# Binding a helical face of a YCII-related protein

The surface in question is a helical face of the YCII-related domain-containing protein from Nostoc sphaeroides, where exposed leucines lie among polar and charged side chains. A 75-residue minibinder covers it.

Target sequence: MSQLFAVVVATVREYYDYKNAHPEHDLNQLAWFREQYEKGTLLCCGPFFPHDGTGLWVIQAENLEAAQAIVNSSPRVRDGMLADSARVVKWEVHIGRDRFESVNR

Starting binder: SEEEGEKIVKDIVDKVTSDPKEKKELKVALNQVVDEAKDKEKAYEVLREAAEMGMNQYLKSPEGLRQLLALVNSS

At the outset, binder helix 3 runs past target F33, R34 and E38, while the following loop and helices 4 and 5 gather around target L27 and L30. Every structure and binding effect here is predicted by computation, not measured in a laboratory. Each candidate is made from the incumbent, the best design so far, and compared with it.

## Helices 2 and 3

Q: Binder Q32, in helix 2, has no lasting contact with the target. Does Q32K reduce affinity?

A: No, predicted affinity seems steady. The lysine also stays clear of the target, which probably explains why its charge matters little. The starting design remains the incumbent.

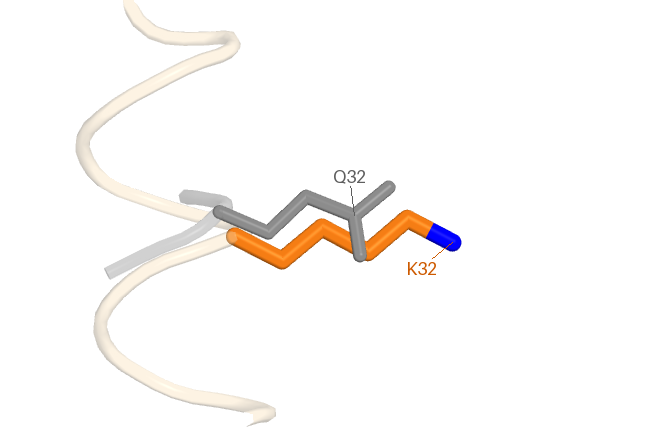
Q32K is shown with the old side chain gray and the new one orange; target residues, blue in close-ups, are too distant to appear. Each close-up shows one of several predicted models, with close polar atoms joined by dashes; the discussion ignores those that don't recur across predictions.

Q: Binder K27, in helix 2, is off the interface, while M53, in helix 3, rests against target D26, Q29, L30 and F33. What is the binding outcome of K27A with M53N?

A: A large predicted reduction. N53 makes a backbone hydrogen bond to target K19, and binder E49 reaches target L30, but the methionine's packing is gone. That loss is the likelier cause, though the replacements are not separated.

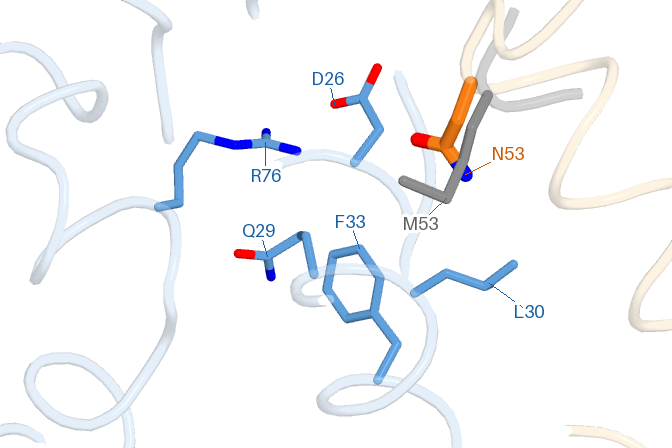
M53N is shown beside target D26, Q29, L30, F33 and R76.

Q: Binder K42, in helix 3, forms a salt bridge with target E38. Relative to the incumbent, would K42T be expected to raise or lower binding?

A: Neither; predicted binding is about the same, and the incumbent stays. Threonine gives up the bridge and only grazes target R34, suggesting that this charge pair contributes little.

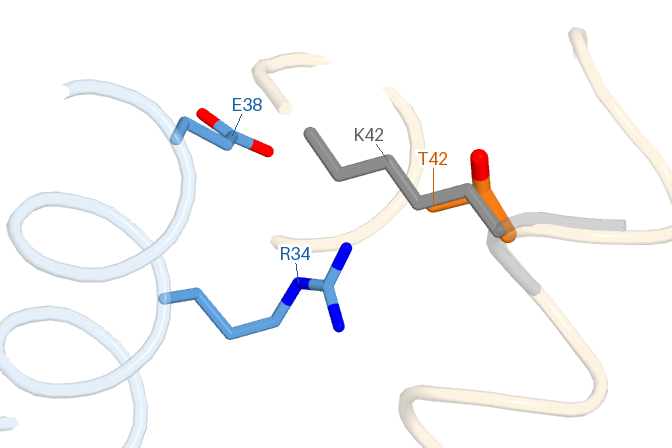
K42T is shown with target R34 and E38.

## Helix 4 beside target P23

Q: Binder Y58, in helix 4, lies against target P23 and L27. Is the Y58F candidate likely to gain or lose affinity?

A: Likely neither; modelled affinity holds. Phenylalanine keeps the same partners, so the hydroxyl appears dispensable. Binder M53 and G54 gain backbone hydrogen bonds to target K19, while binder E49 stops packing against target R34. The replacement is not kept.

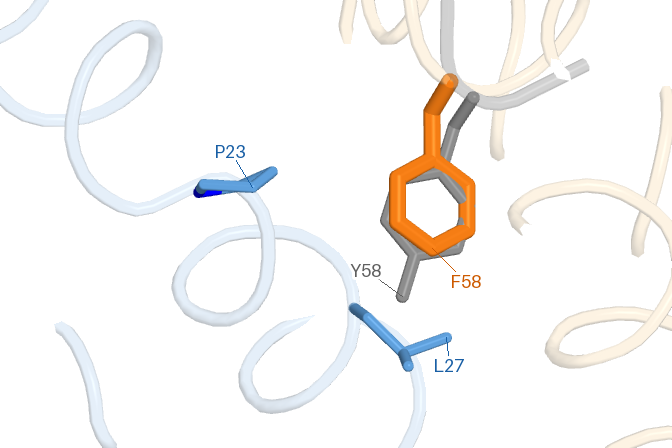
Y58F is shown with target P23 and L27.

## Helix 3 and the adjoining loop

Q: Binder E49, in helix 3, both leans on target R34 and forms a salt bridge with it. Is the E49R candidate a stronger binder than the incumbent?

A: No, it is predicted to be far weaker, with no dependable bound arrangement. Reversing the charge probably turns attraction to R34 into repulsion.

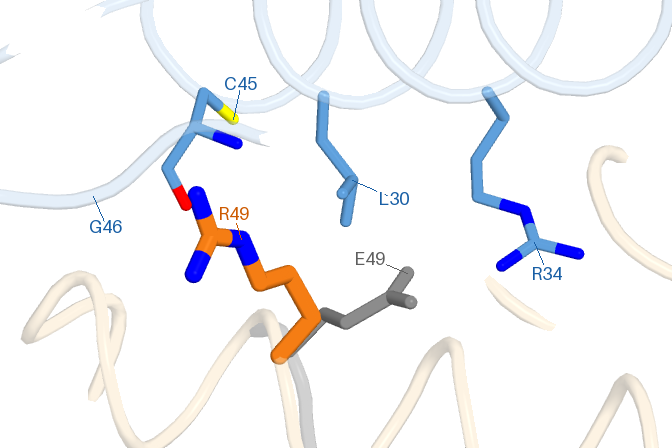
E49R is laid onto the incumbent's pose, near target L30, R34, C45 and G46.

Q: In binder helix 3, E45 also pairs with the charge of target R34, and A50 just brushes target L30. Should E45P with A50E be considered a downgrade?

A: Yes, a large predicted downgrade, and the binder's placement becomes uncertain. Proline removes a charge and may disrupt the helix, while glutamate puts a charge beside a leucine. Either could be responsible.

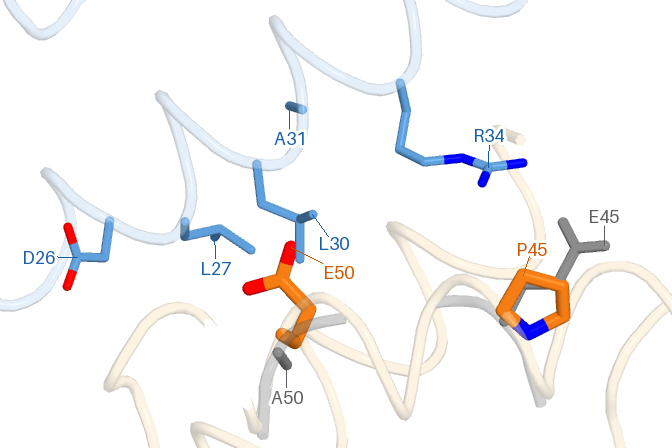
E45P and A50E are laid onto the incumbent's pose, near target L27, L30, A31 and R34.

Q: Binder M55, in the loop after helix 3, nestles among target D26, L27 and L30. Does M55H reduce affinity?

A: Yes, computed affinity falls sharply, and no convincing complex emerges. A rigid, polar ring probably cannot follow the contours of the leucines as flexible methionine does.

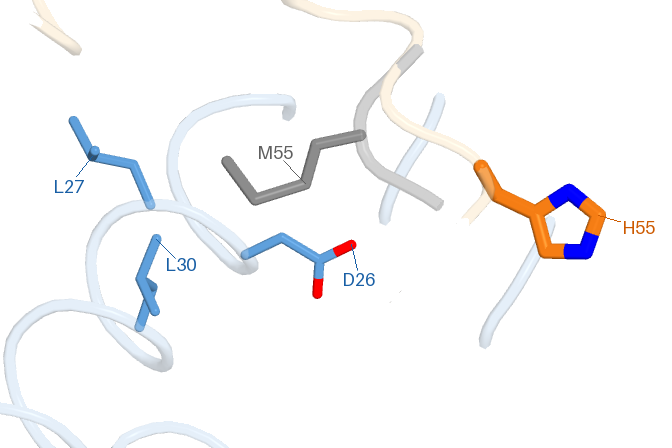
M55H is laid onto the incumbent's pose, beside target D26, L27 and L30.

Q: Binder K42 pairs with target E38, and binder A50 lightly touches target L30. What is the binding outcome of K42R with A50L?

A: A large predicted reduction, leaving no reliable contacts to inspect. Arginine preserves the charge at a position that tolerates threonine, so crowding by the leucine is the more plausible cause. Neither replacement is tested alone, however.

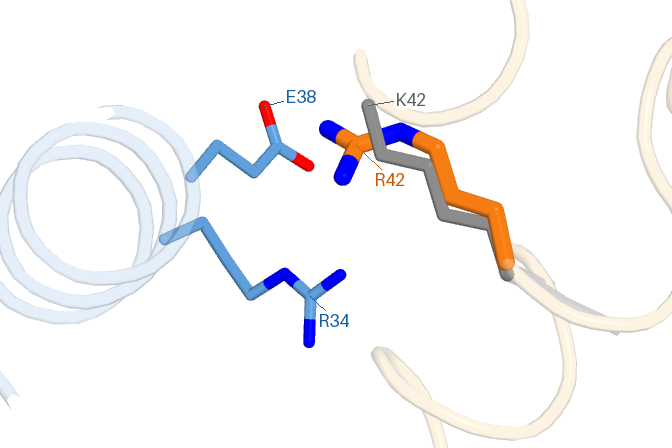
K42R is laid onto the incumbent's pose, beside target R34 and E38.

Q: Return to binder M55 and its seat on target D26, L27 and L30. Would M55R be expected to raise or lower binding?

A: Lower it greatly, by prediction, with no well-defined docking. Arginine is long and could in principle pair with D26, yet it fares poorly, as histidine does. Together they suggest that this spot needs a nonpolar side chain.

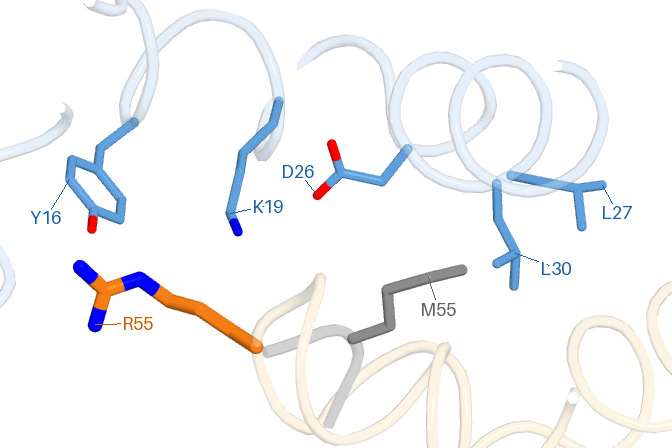
M55R is laid onto the incumbent's pose, among target Y16, K19, D26, L27 and L30.

Q: Binder M53 spans target D26, Q29, L30 and F33. Is the M53H candidate likely to gain or lose affinity?

A: Likely to lose it, and the computed loss is large. Histidine retains only the contact with F33. This lone replacement shows the position's importance in the predictions, probably because methionine fills a space that histidine cannot.

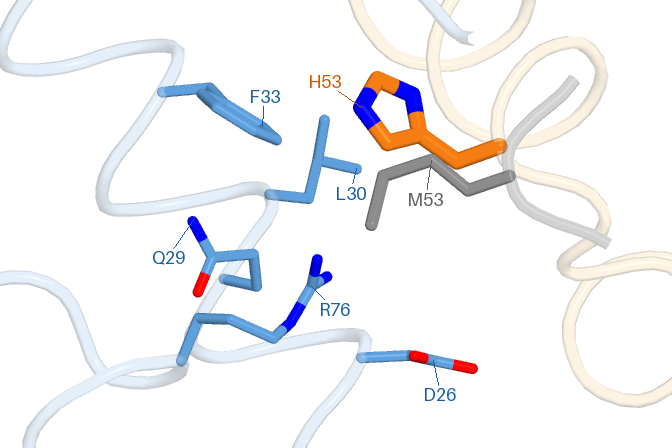
M53H is shown with target D26, Q29, L30, F33 and R76.

Q: In binder helix 3, V46 sits against target R34 and A50 skims target L30. Does V46D with A50F make a stronger binder than the incumbent?

A: No, a much weaker one in the predictions, with no trustworthy placement. Aspartate might attract R34, but it sacrifices nonpolar surface, and phenylalanine may not fit where alanine does. Their effects cannot be told apart.

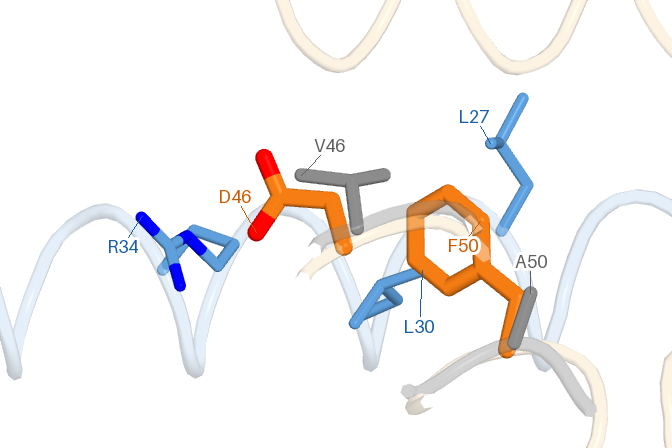
V46D and A50F are laid onto the incumbent's pose, near target L27, L30 and R34.

## Helices 3 to 5 along the target face

Q: Binder M53 covers target D26, Q29, L30 and F33, while binder L71, in helix 5, meets target L30 and A31. Should M53N with L71M count as a downgrade?

A: Yes, a severe one is predicted, and the bound geometry is unresolved. Both candidates carrying M53N fare badly, which, together with M53H, points toward the loss of M53. The effect of L71M itself remains unknown.

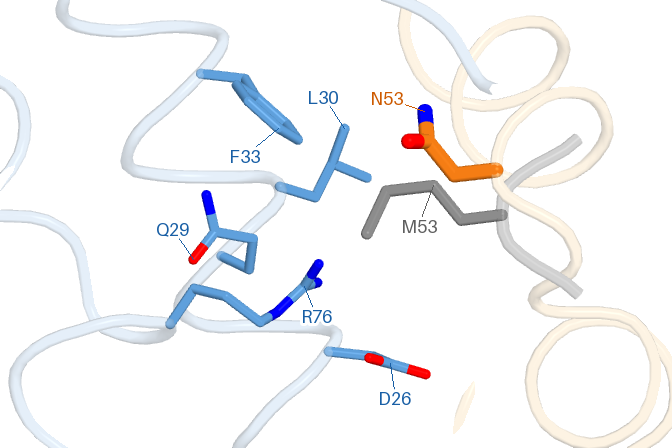
M53N is shown among target D26, Q29, L30, F33 and R76.

Q: Binder E52, in helix 3, has no persistent target partner, and binder Y58 touches target P23 and L27. Does E52D with Y58L reduce affinity?

A: No, predicted affinity increases, and this candidate becomes the incumbent with both replacements. D52 stays off the target, and L58 keeps only L27. Binder M53 gains a backbone hydrogen bond to target K19, while binder E49 loses packing against target R34. Those same shifts accompany Y58F without benefit, so they hardly explain the gain. A smaller residue at 58 may help, but E52D could also contribute.

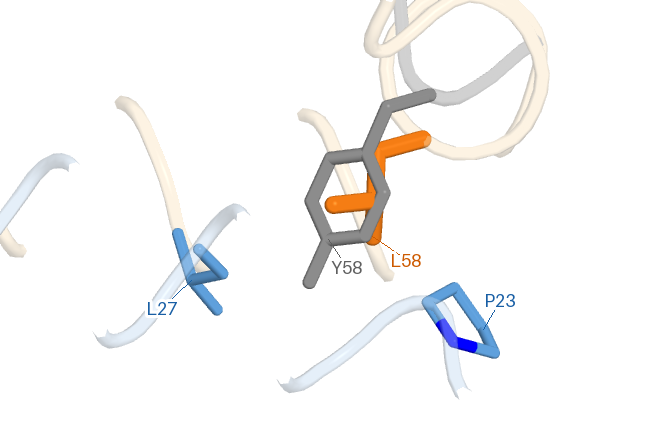
Y58L is shown with target P23 and L27.

Q: Binder L58 now rests on target L27. What is the binding outcome of L58T?

A: A predicted improvement, and T58 joins D52 in the new incumbent. Threonine leaves L27 and makes only glancing contact with target P23, so the contacts do not explain the result. Perhaps less bulk here lets neighbouring residues settle more comfortably.

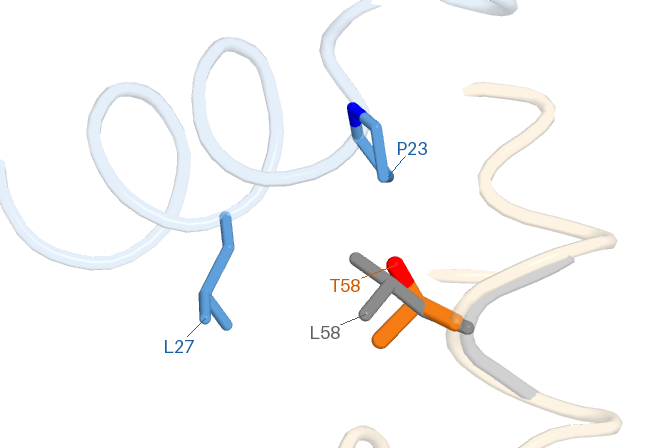
L58T is shown beside target P23 and L27.

Q: In this incumbent, binder D52 makes no regular target contact, while Q57, in helix 4, hydrogen-bonds to the backbone of target N20. Would D52F with Q57P be expected to raise or lower binding?

A: Lower it, according to the prediction. F52 finds no partner, and P57 loses the hydrogen bond, scarcely reaching N20. That loss or proline's constraint on the backbone may be the cause, though D52F cannot be excluded.

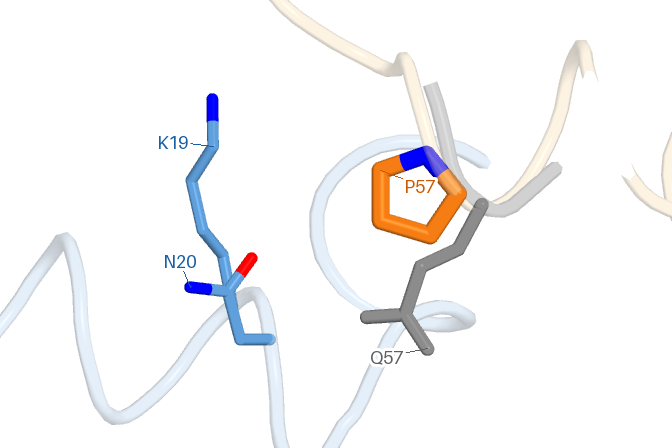
Q57P is shown with target K19 and N20.

Q: Binder V46 and E49 both lie against target R34 in the present incumbent, and E49 also pairs with its charge. Does V46L with E49L make a stronger binder?

A: No, it is modelled as far weaker, and the incumbent stands. Both leucines settle on target L30 instead of R34. Binder G54 gains a backbone hydrogen bond to target K19, and binder T58 meets target L27. These additions apparently cannot repay the lost interactions with R34, although neither replacement is isolated.

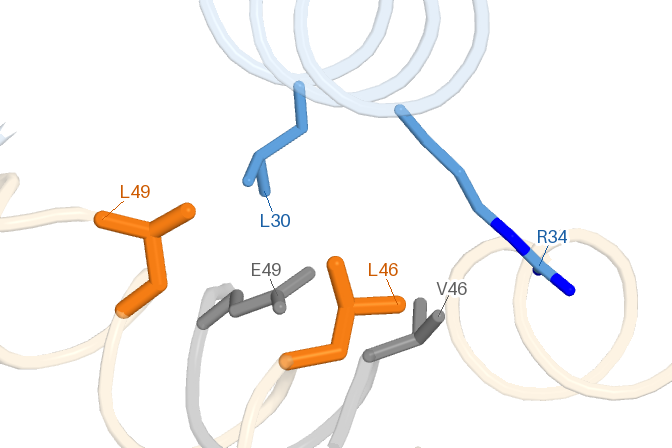
V46L and E49L are shown with target L30 and R34.

## The whole interface

The best design carries E52D and Y58T, the latter reached by way of leucine. It is predicted to bind far better than the starting design, with a confidently modelled interface.

Final binder: SEEEGEKIVKDIVDKVTSDPKEKKELKVALNQVVDEAKDKEKAYEVLREAADMGMNQTLKSPEGLRQLLALVNSS

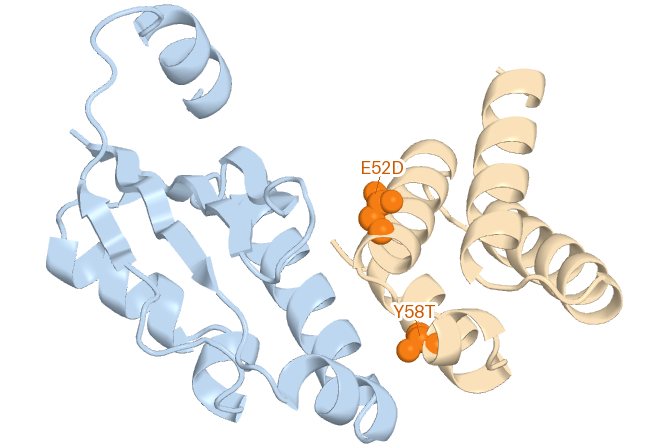
The final complex is shown with the target pale blue, the binder pale orange, and the side chains changed by E52D and Y58T as orange spheres.

The predictions favor flexible, nonpolar side chains over target L27, L30 and F33. Binder M53 and M55 supply them, and every candidate with a polar or charged substitute at either position fares much worse. Binder Q67, L68 and L71 complete the cover over target L27, L30 and A31, though their individual importance is untested.

Beside this patch, the predictions favor acidic partners for target R34. The evidence is clearest for binder E49, where a positive charge should be avoided. Keeping binder E45 acidic, V46 compact and nonpolar, and A50 small is supported only by paired replacements. The salt bridge from binder K42 to target E38 appears optional.

In binder helix 4, the predictions favor a small residue such as threonine at 58 over leucine or an aromatic ring and, more tentatively, glutamine at 57 to bond with the backbone of target N20. Prolines in the contacting helices look risky, as does trading the interactions with target R34 for extra hydrophobic contact.